# Edits to a minibinder against a TIGR04076 family protein

The target was a TIGR04076 family protein, or possibly one domain of it, from an unclassified member of candidate division Zixibacteria.

Target sequence: MDYTVDITVKEIRGKGECPIGHKVGEVFHIGDGKLCQWATHTMMPFATALRFGGFVPWKETKQDEMEVSCPDPDNVVVFKLTRRPKN

Starting 86-residue binder: SNLSRAERIRLELEAFREGIENLLKDPEKREEYRRDRKNISPEDRRELEREIDRKARAYREMGLENAREVAEEIVYPSYALSQVLN

This is the structural model for those sequences.
Amino acid sequence: MDYTVDITVKEIRGKGECPIGHKVGEVFHIGDGKLCQWATHTMMPFATALRFGGFVPWKETKQDEMEVSCPDPDNVVVFKLTRRPKN
Amino acid sequence: SNLSRAERIRLELEAFREGIENLLKDPEKREEYRRDRKNISPEDRRELEREIDRKARAYREMGLENAREVAEEIVYPSYALSQVLN
């Protein structure tokens, strides 16, 4: 399966400097040139699992979405990843 | 009351591997992925190695065994997939 994965900025704390347009609610996609490498690589395992129909084993419900934050202490941006069918 | 951070990373890698396995079932994506895994500029490789060092350090602090290998298995495929996903 090949899905579209929407990346939405859910929450910004402190010095969230990675993504361009640090507004809550903005939507990005990997490869559109608006996410820094750290954010991209932090989200990539989840984005890849979602895009190709995988499961996230630690979630019991809502396998079509998940929340990811950067593990770097200096990065405080929380992203919501949502998959939807390609049109 | 929750999964350890190390356990979450291991499950993350497992989910990543499954996504990559599914991608590799498409011959065109497989060839593009393999090409992008091999064709890394010296500048990009240096930046990826710095990211691997940072992730490995964080993973060691979480108690993850083979921290550098895990960081490599996340960082290098992520670089290649950012090309394929475009």
């Amino acid at each position: 399966m090949d899905y579209t994965v929407d990346i939405t900025v859910k929450e910004i704390r402190g010095k969230g400097e990675c993504p361009i347009g640090h507004k809550v609610g903005e939507v990005f996609h990997i490869g559109d040139g608006k996410l820094c490498q750290w954010a991209t690589h932090t989200m990539m395992p989840f984005a890849t699992a979602l895009r190709f129909g995988g499961f996230v084993p630690w979630k019991e419900t809502k396998q079509d979405e998940m929340e990811v934050s950067c593990p770097d202490p200096d990065n405080v941006v929380v992203f919501k990843l949502t998959r939807r069918p390609k049109n | 009351s929750n999964l350890s951070r190390a356990e979450r990373i291991r499950l993350e890698l497992e989910a990543f591997r499954e996504g990559i396995e599914n991608l590799l079932k498409d011959p065109e994506k497989r060839e593009e992925y393999r090409r992008d895994r091999k064709n890394i500029s010296p500048e990009d490789r240096r930046e990826l190695e710095r990211e691997i060092d940072r992730k490995a350090r964080a993973y060691r602090e979480m108690g993850l065994e083979n921290a550098r290998e895990v960081a490599e298995e996340i960082v290098y495929p992520s670089y290649a997939l950012s090309q394929v996903l475009n």

The target site comprised a largely nonpolar helical stretch, from Q37 to F52, and neighbouring loops, notably G54 to E60. All structures and effects on binding were computed predictions, not measurements. Each mutant was built on and compared with the best design so far, called the reference.

## Y79T

Binding with Y79T was predicted to worsen sharply. Binder Y79, in helix 4, had only grazed target H41, yet the mutant could not be placed reliably. So slight a contact did not explain the loss; the small, branched threonine may have unsettled the helix.

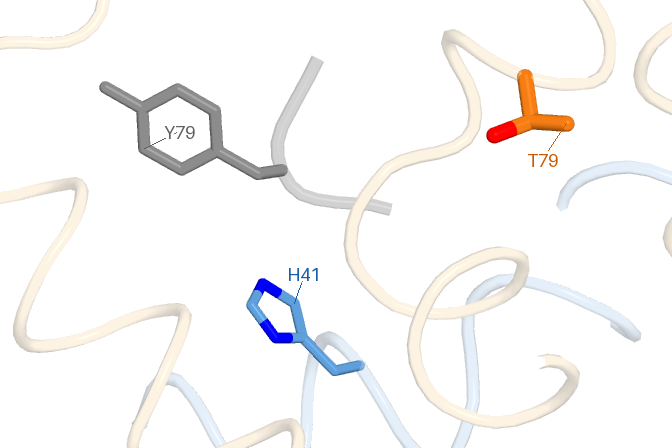
Y79T overlaid on the reference pose, with the old side chain gray, the new one orange and target H41 blue. In every panel, a dashed line is a polar contact in that particular model; the discussion ignores those that don't recur across predictions.

## E12R

E12R was a large predicted regression from the reference. Binder E12, in helix 1, had rested against target P45, F46 and W58, whereas the mutant had no dependable binding mode. A longer, positively charged side chain probably suited this nonpolar patch poorly.

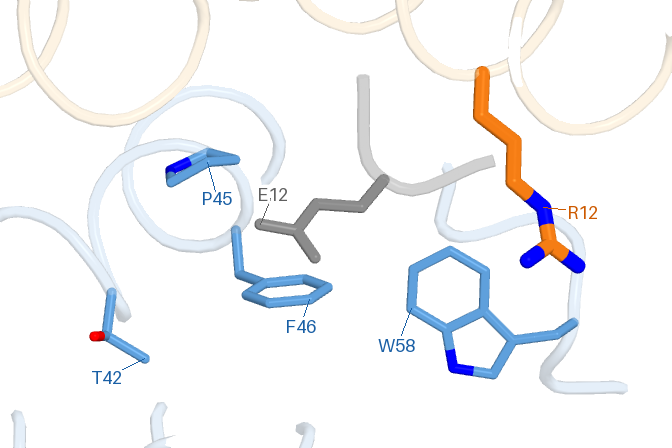
E12R overlaid on the reference pose, beside target T42, P45, F46 and W58.

## E12F+N22R+L23I+L85F

Mutant E12F+N22R+L23I+L85F was predicted to enhance affinity and became the reference. Binder F12 kept the contacts with target P45, F46 and W58, plausibly matching their rings better than a carboxylate had. Also in helix 1, R22 lay against target F52 instead of hydrogen-bonding to its backbone, and I23 stayed on that same residue.

In the binder's tail, F85 retained target I30, M44 and R51, exchanged F52 for A47 and T48, and formed a backbone hydrogen bond to R51. The pose shifted, and no single edit could be credited.

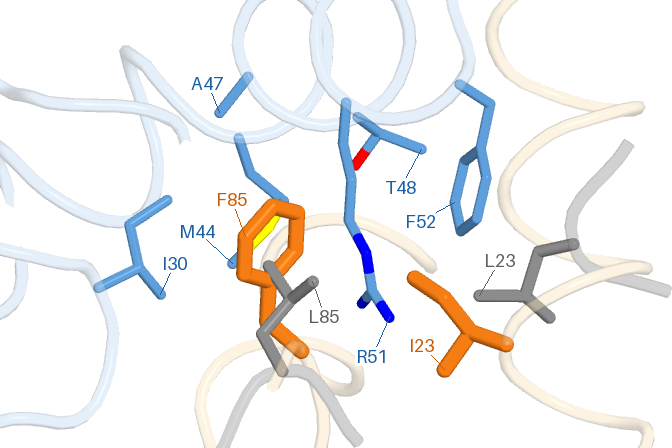
L85F and L23I with target I30, M44, A47, T48, R51 and F52.

## I23M

With I23M, the modelled complex seemed more loosely bound. Methionine still met target F52, but the binder shifted, and its F85 lost target T48 while gaining V5. Compact isoleucine may have fixed the pose better than flexible methionine.

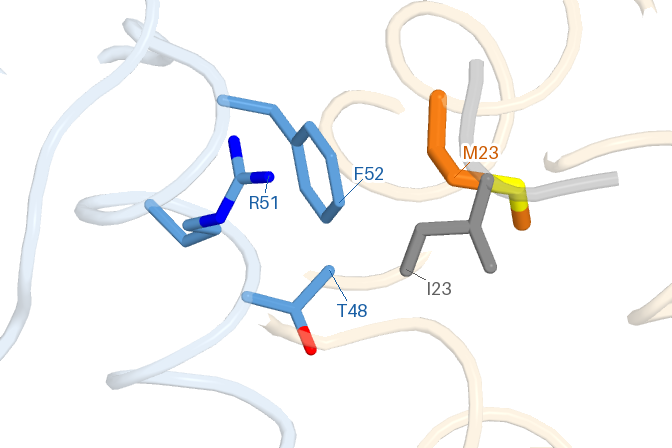
I23M with target T48, R51 and F52.

## A15V+G19Y+Y79Q

Predicted binding with A15V+G19Y+Y79Q worsened greatly, and no reliable complex emerged. In helix 1, binder A15 had brushed target A49, and binder G19 target T48 and F52, so larger residues may have crowded the interface. Glutamine also removed the binder ring that lay on target H41.

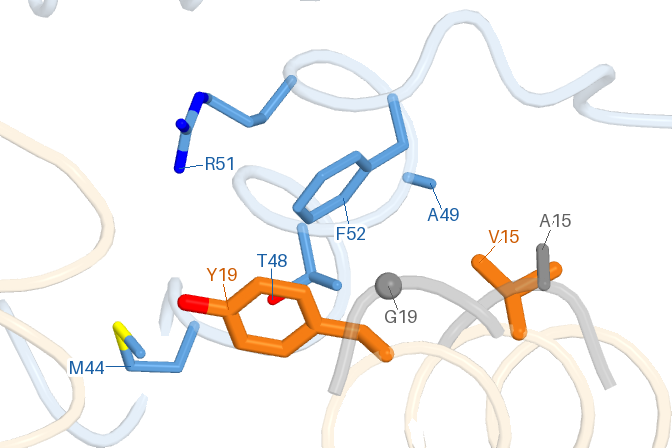
G19Y and A15V with target M44, T48, A49, R51 and F52.

## R8K

R8K was a predicted improvement on the reference and was carried forward. In binder helix 1, arginine had leaned on target W58; lysine instead lay along F55 and P57 and formed a salt bridge with E60. Binder L3 also gained target F55. Since charge was conserved, lysine's slimmer shape probably fitted this loop better.

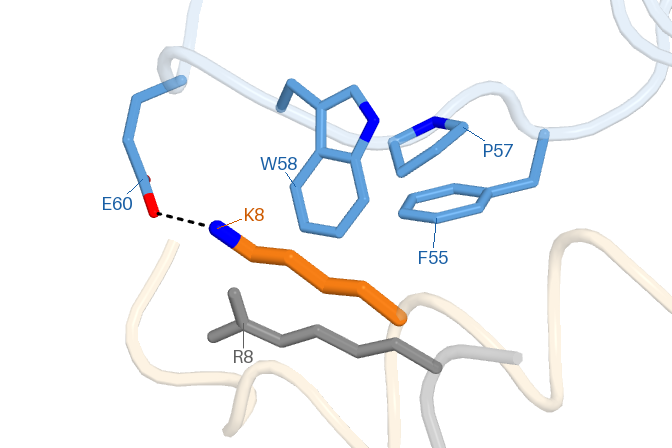
R8K with target F55, P57, W58 and E60.

## V75W

Mutant V75W was predicted to roughly preserve affinity and was not adopted. In binder helix 4, valine had scarcely reached target H41, while tryptophan covered H41, T42, P45 and F46. The added contact brought no clear benefit, perhaps because accommodating the bulky ring carried its own cost.

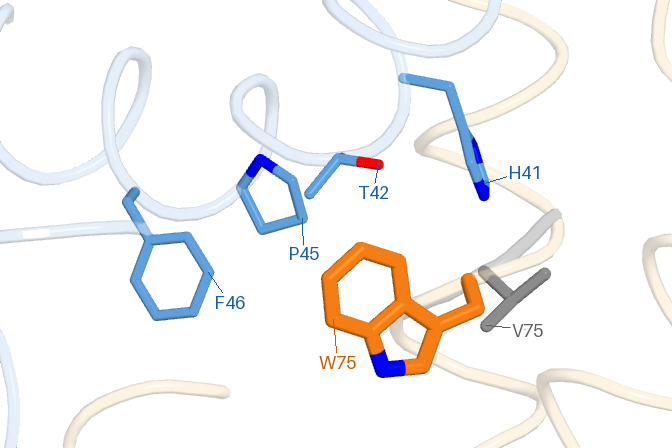
V75W with target H41, T42, P45 and F46.

## S1F

With S1F, the modelled complex seemed much more loosely bound. The binder's N-terminal serine had touched target E60, but phenylalanine found no lasting partner. Binder L3 and K8 both left target F55, and the salt bridge to target E60 broke, suggesting that terminal bulk disturbed the grip on this loop.

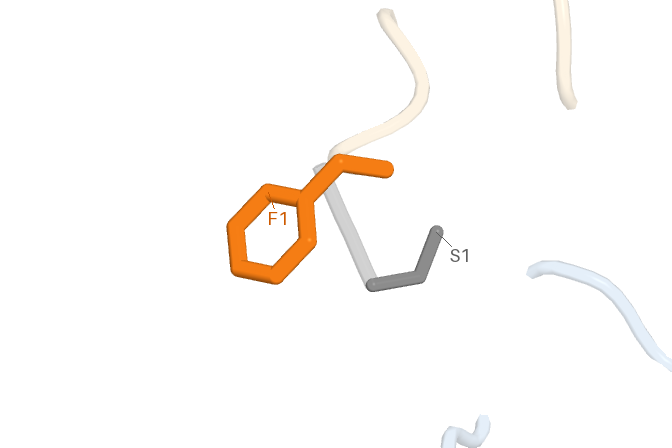
S1F, with the reference binder overlaid on the mutant pose.

## R22K+L81V+S82Q

Binding with R22K+L81V+S82Q was computed to worsen severely, leaving the pose uncertain. Binder R22 had contacted target F52. In helix 4, L81 had met target M44, and S82 had skimmed target T40 and M44. Shortening the first two side chains may have removed packing, or glutamine may have crowded the site; these effects were not separated.

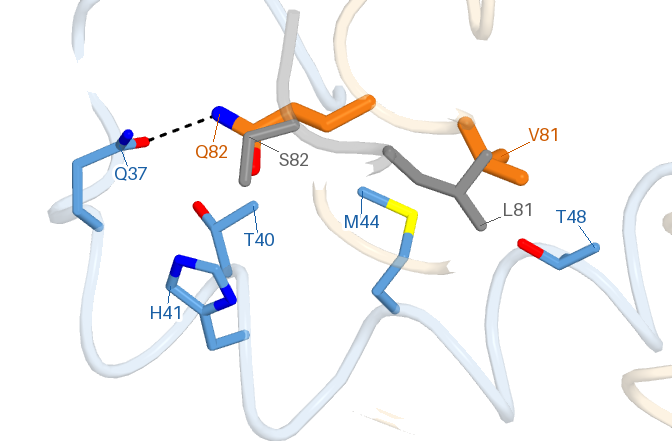
S82Q and L81V with target Q37, T40, H41, M44 and T48.

## S78I+L81P+F85I

S78I+L81P+F85I was a large computed regression, with no trustworthy placement. All three original binder residues had touched target M44. Proline probably distorted helix 4, although extra bulk at position 78 or loss of the broadly contacting F85 ring could also have contributed.

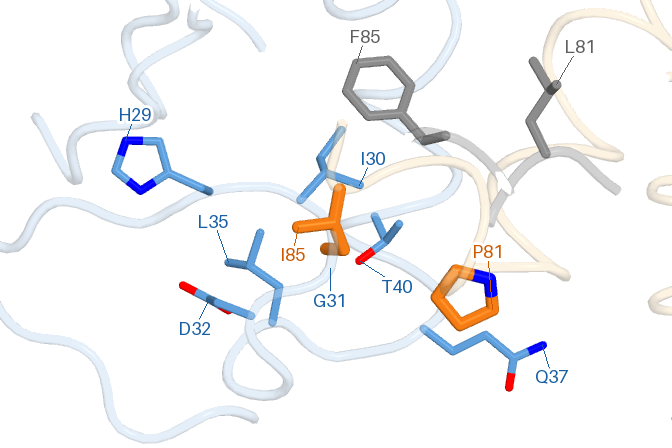
F85I and L81P overlaid on the reference pose, near target I30, G31, L35, Q37 and T40.

## S1R

Mutant S1R was predicted to lower affinity greatly. Arginine lost serine's contact with target E60, despite its complementary charge. As with S1F, binder L3 and K8 left target F55 and the salt bridge disappeared. Two chemically different replacements thus did similar damage, implicating size or the loss of serine itself.

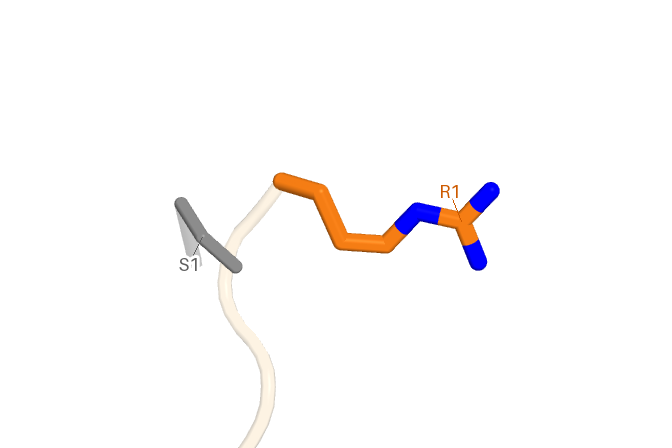
S1R, with the reference binder overlaid on the mutant pose.

## I9L+I23L+D44E+N86Q

With I9L+I23L+D44E+N86Q, the predicted complex seemed looser. Binder L9 lost isoleucine's contact with target W58, while L23 kept target F52. In helix 3, binder E44 lost faint contacts with target Q37 and W38, and terminal Q86 lacked asparagine's hydrogen bond to the target I30 backbone. Binder K8 again released target F55 and E60. These conservative edits apparently added up to a poorer fit.

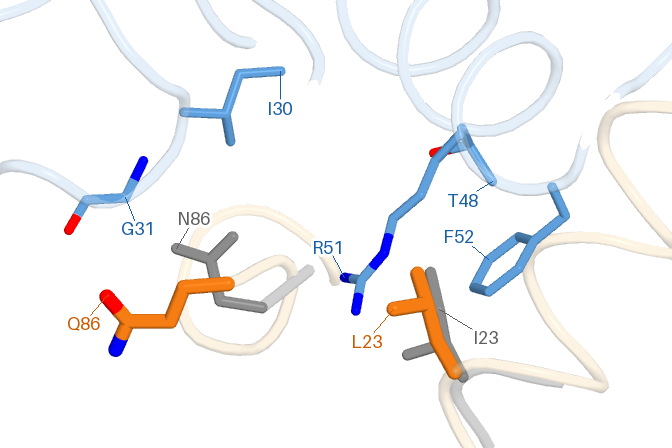
N86Q and I23L with target I30, G31, T48, R51 and F52.

## A15S+R37L+R54V

Binding with A15S+R37L+R54V was predicted to improve, making this the new reference. Binder A15 had lain against target A49 and G54; serine kept G54 and hydrogen-bonded to the F55 backbone. Binder K8 lost its salt bridge, which was therefore apparently dispensable.

Binder positions 37 and 54, in helices 2 and 3, had no persistent target contact before or after. The new hydrogen bond offered the most direct explanation, but removing two positive charges could also have mattered.

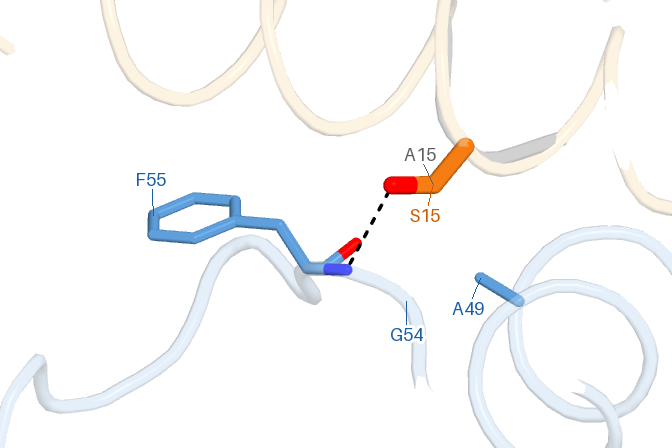
A15S with target A49, G54 and F55.

## D44A+E51F+S78D+N86Y

D44A+E51F+S78D+N86Y was a steep predicted regression and yielded no convincing complex. In helix 3, binder D44 had rested on target W38, and binder E51 had hydrogen-bonded to target H41. Binder S78 had adjoined target P45, while N86 no longer had a stable partner. Losing the hydrogen bond or burying a charge beside the proline could have been responsible.

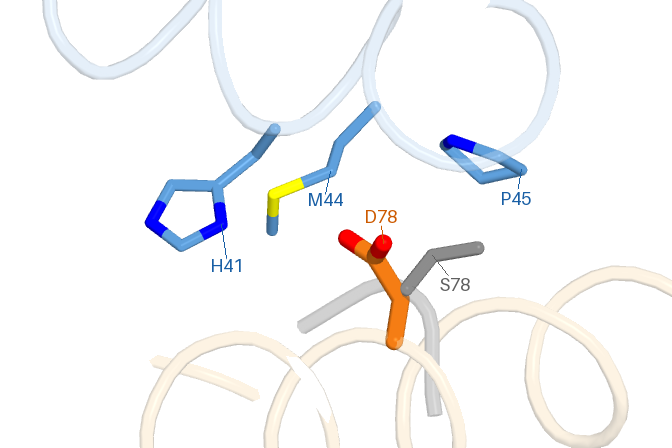
S78D with target H41, M44 and P45.

## K8F+F12H+S78E

Mutant K8F+F12H+S78E was computed to be strongly affinity-lowering, and its pose was unresolved. Phenylalanine could not reproduce binder K8's hydrogen bond to the target W58 backbone. Histidine brought polarity to target P45, F46, A49 and P57, and glutamate put a charge where serine had met P45. Any of these might have sufficed.

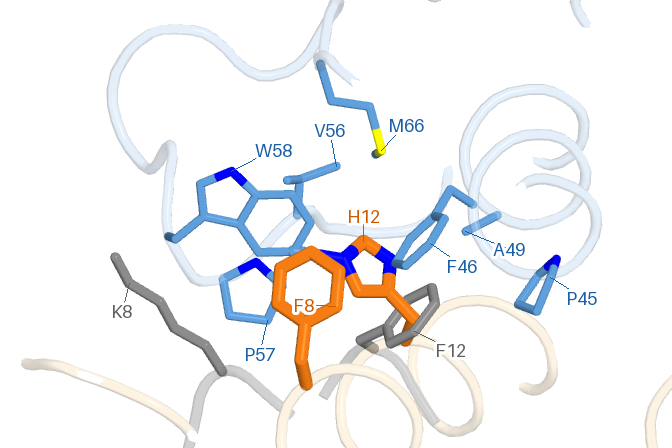
F12H and K8F with target P45, F46, A49, P57 and W58.

## F12Y

With F12Y, the modelled complex seemed less tightly bound. Tyrosine touched the same target residues as phenylalanine: P45, F46, A49 and P57. The contacts did not explain the decline, but burying a hydroxyl in this nonpolar patch was a plausible cost.

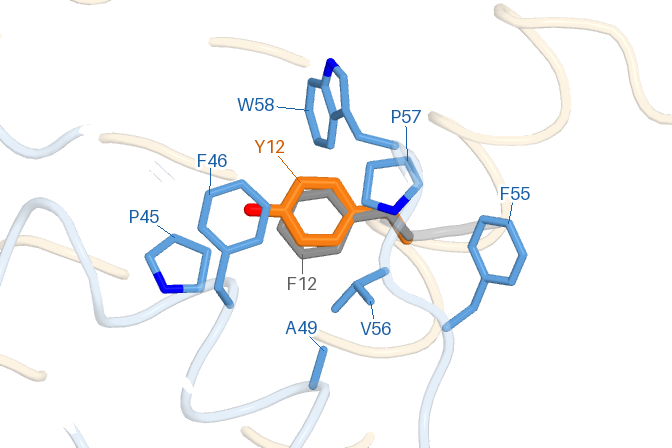
F12Y with target P45, F46, A49 and P57.

## Final design: R8K+E12F+A15S+N22R+L23I+R37L+R54V+L85F

The best design was the reference established by A15S+R37L+R54V, and it was predicted to bind far better than the start.

Final sequence: SNLSRAEKIRLFLESFREGIERILKDPEKREEYRRDLKNISPEDRRELEREIDVKARAYREMGLENAREVAEEIVYPSYALSQVFN

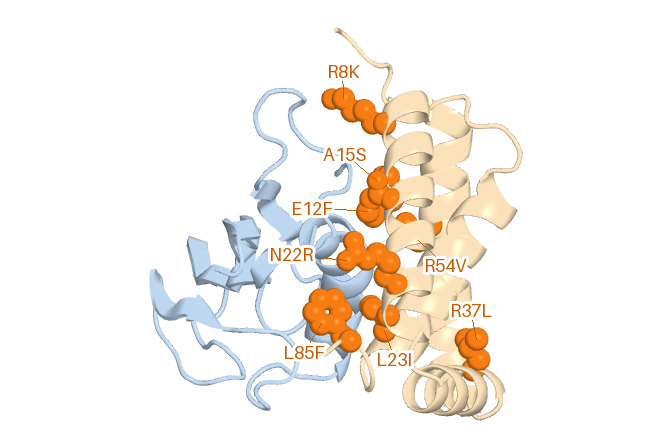
The final complex, with the target pale blue, the binder pale orange and side chains differing from the start as orange spheres.

## What the predictions favoured

Binder helix 1 carried much of the interface. The predictions favoured phenylalanine at position 12 against target P45, F46, A49 and P57, and lysine at 8, alongside L3, against the target's F55–E60 loop. Binder S15 supplied a small hydrogen-bonding side chain, while R22 and I23 covered target F52.

Elsewhere, binder L81 and F85 provided nonpolar packing around target M44, Y79 and helix 3 met target W38, and E51 hydrogen-bonded to target H41. Several of these preferences rested only on combined edits.

The predictions disfavoured bulky residues at binder position 1, arginine or tyrosine at 12, methionine at 23 and threonine at 79. More tentatively, they argued against bulk at 15 and 19, acidic residues at 78 and proline within helix 4.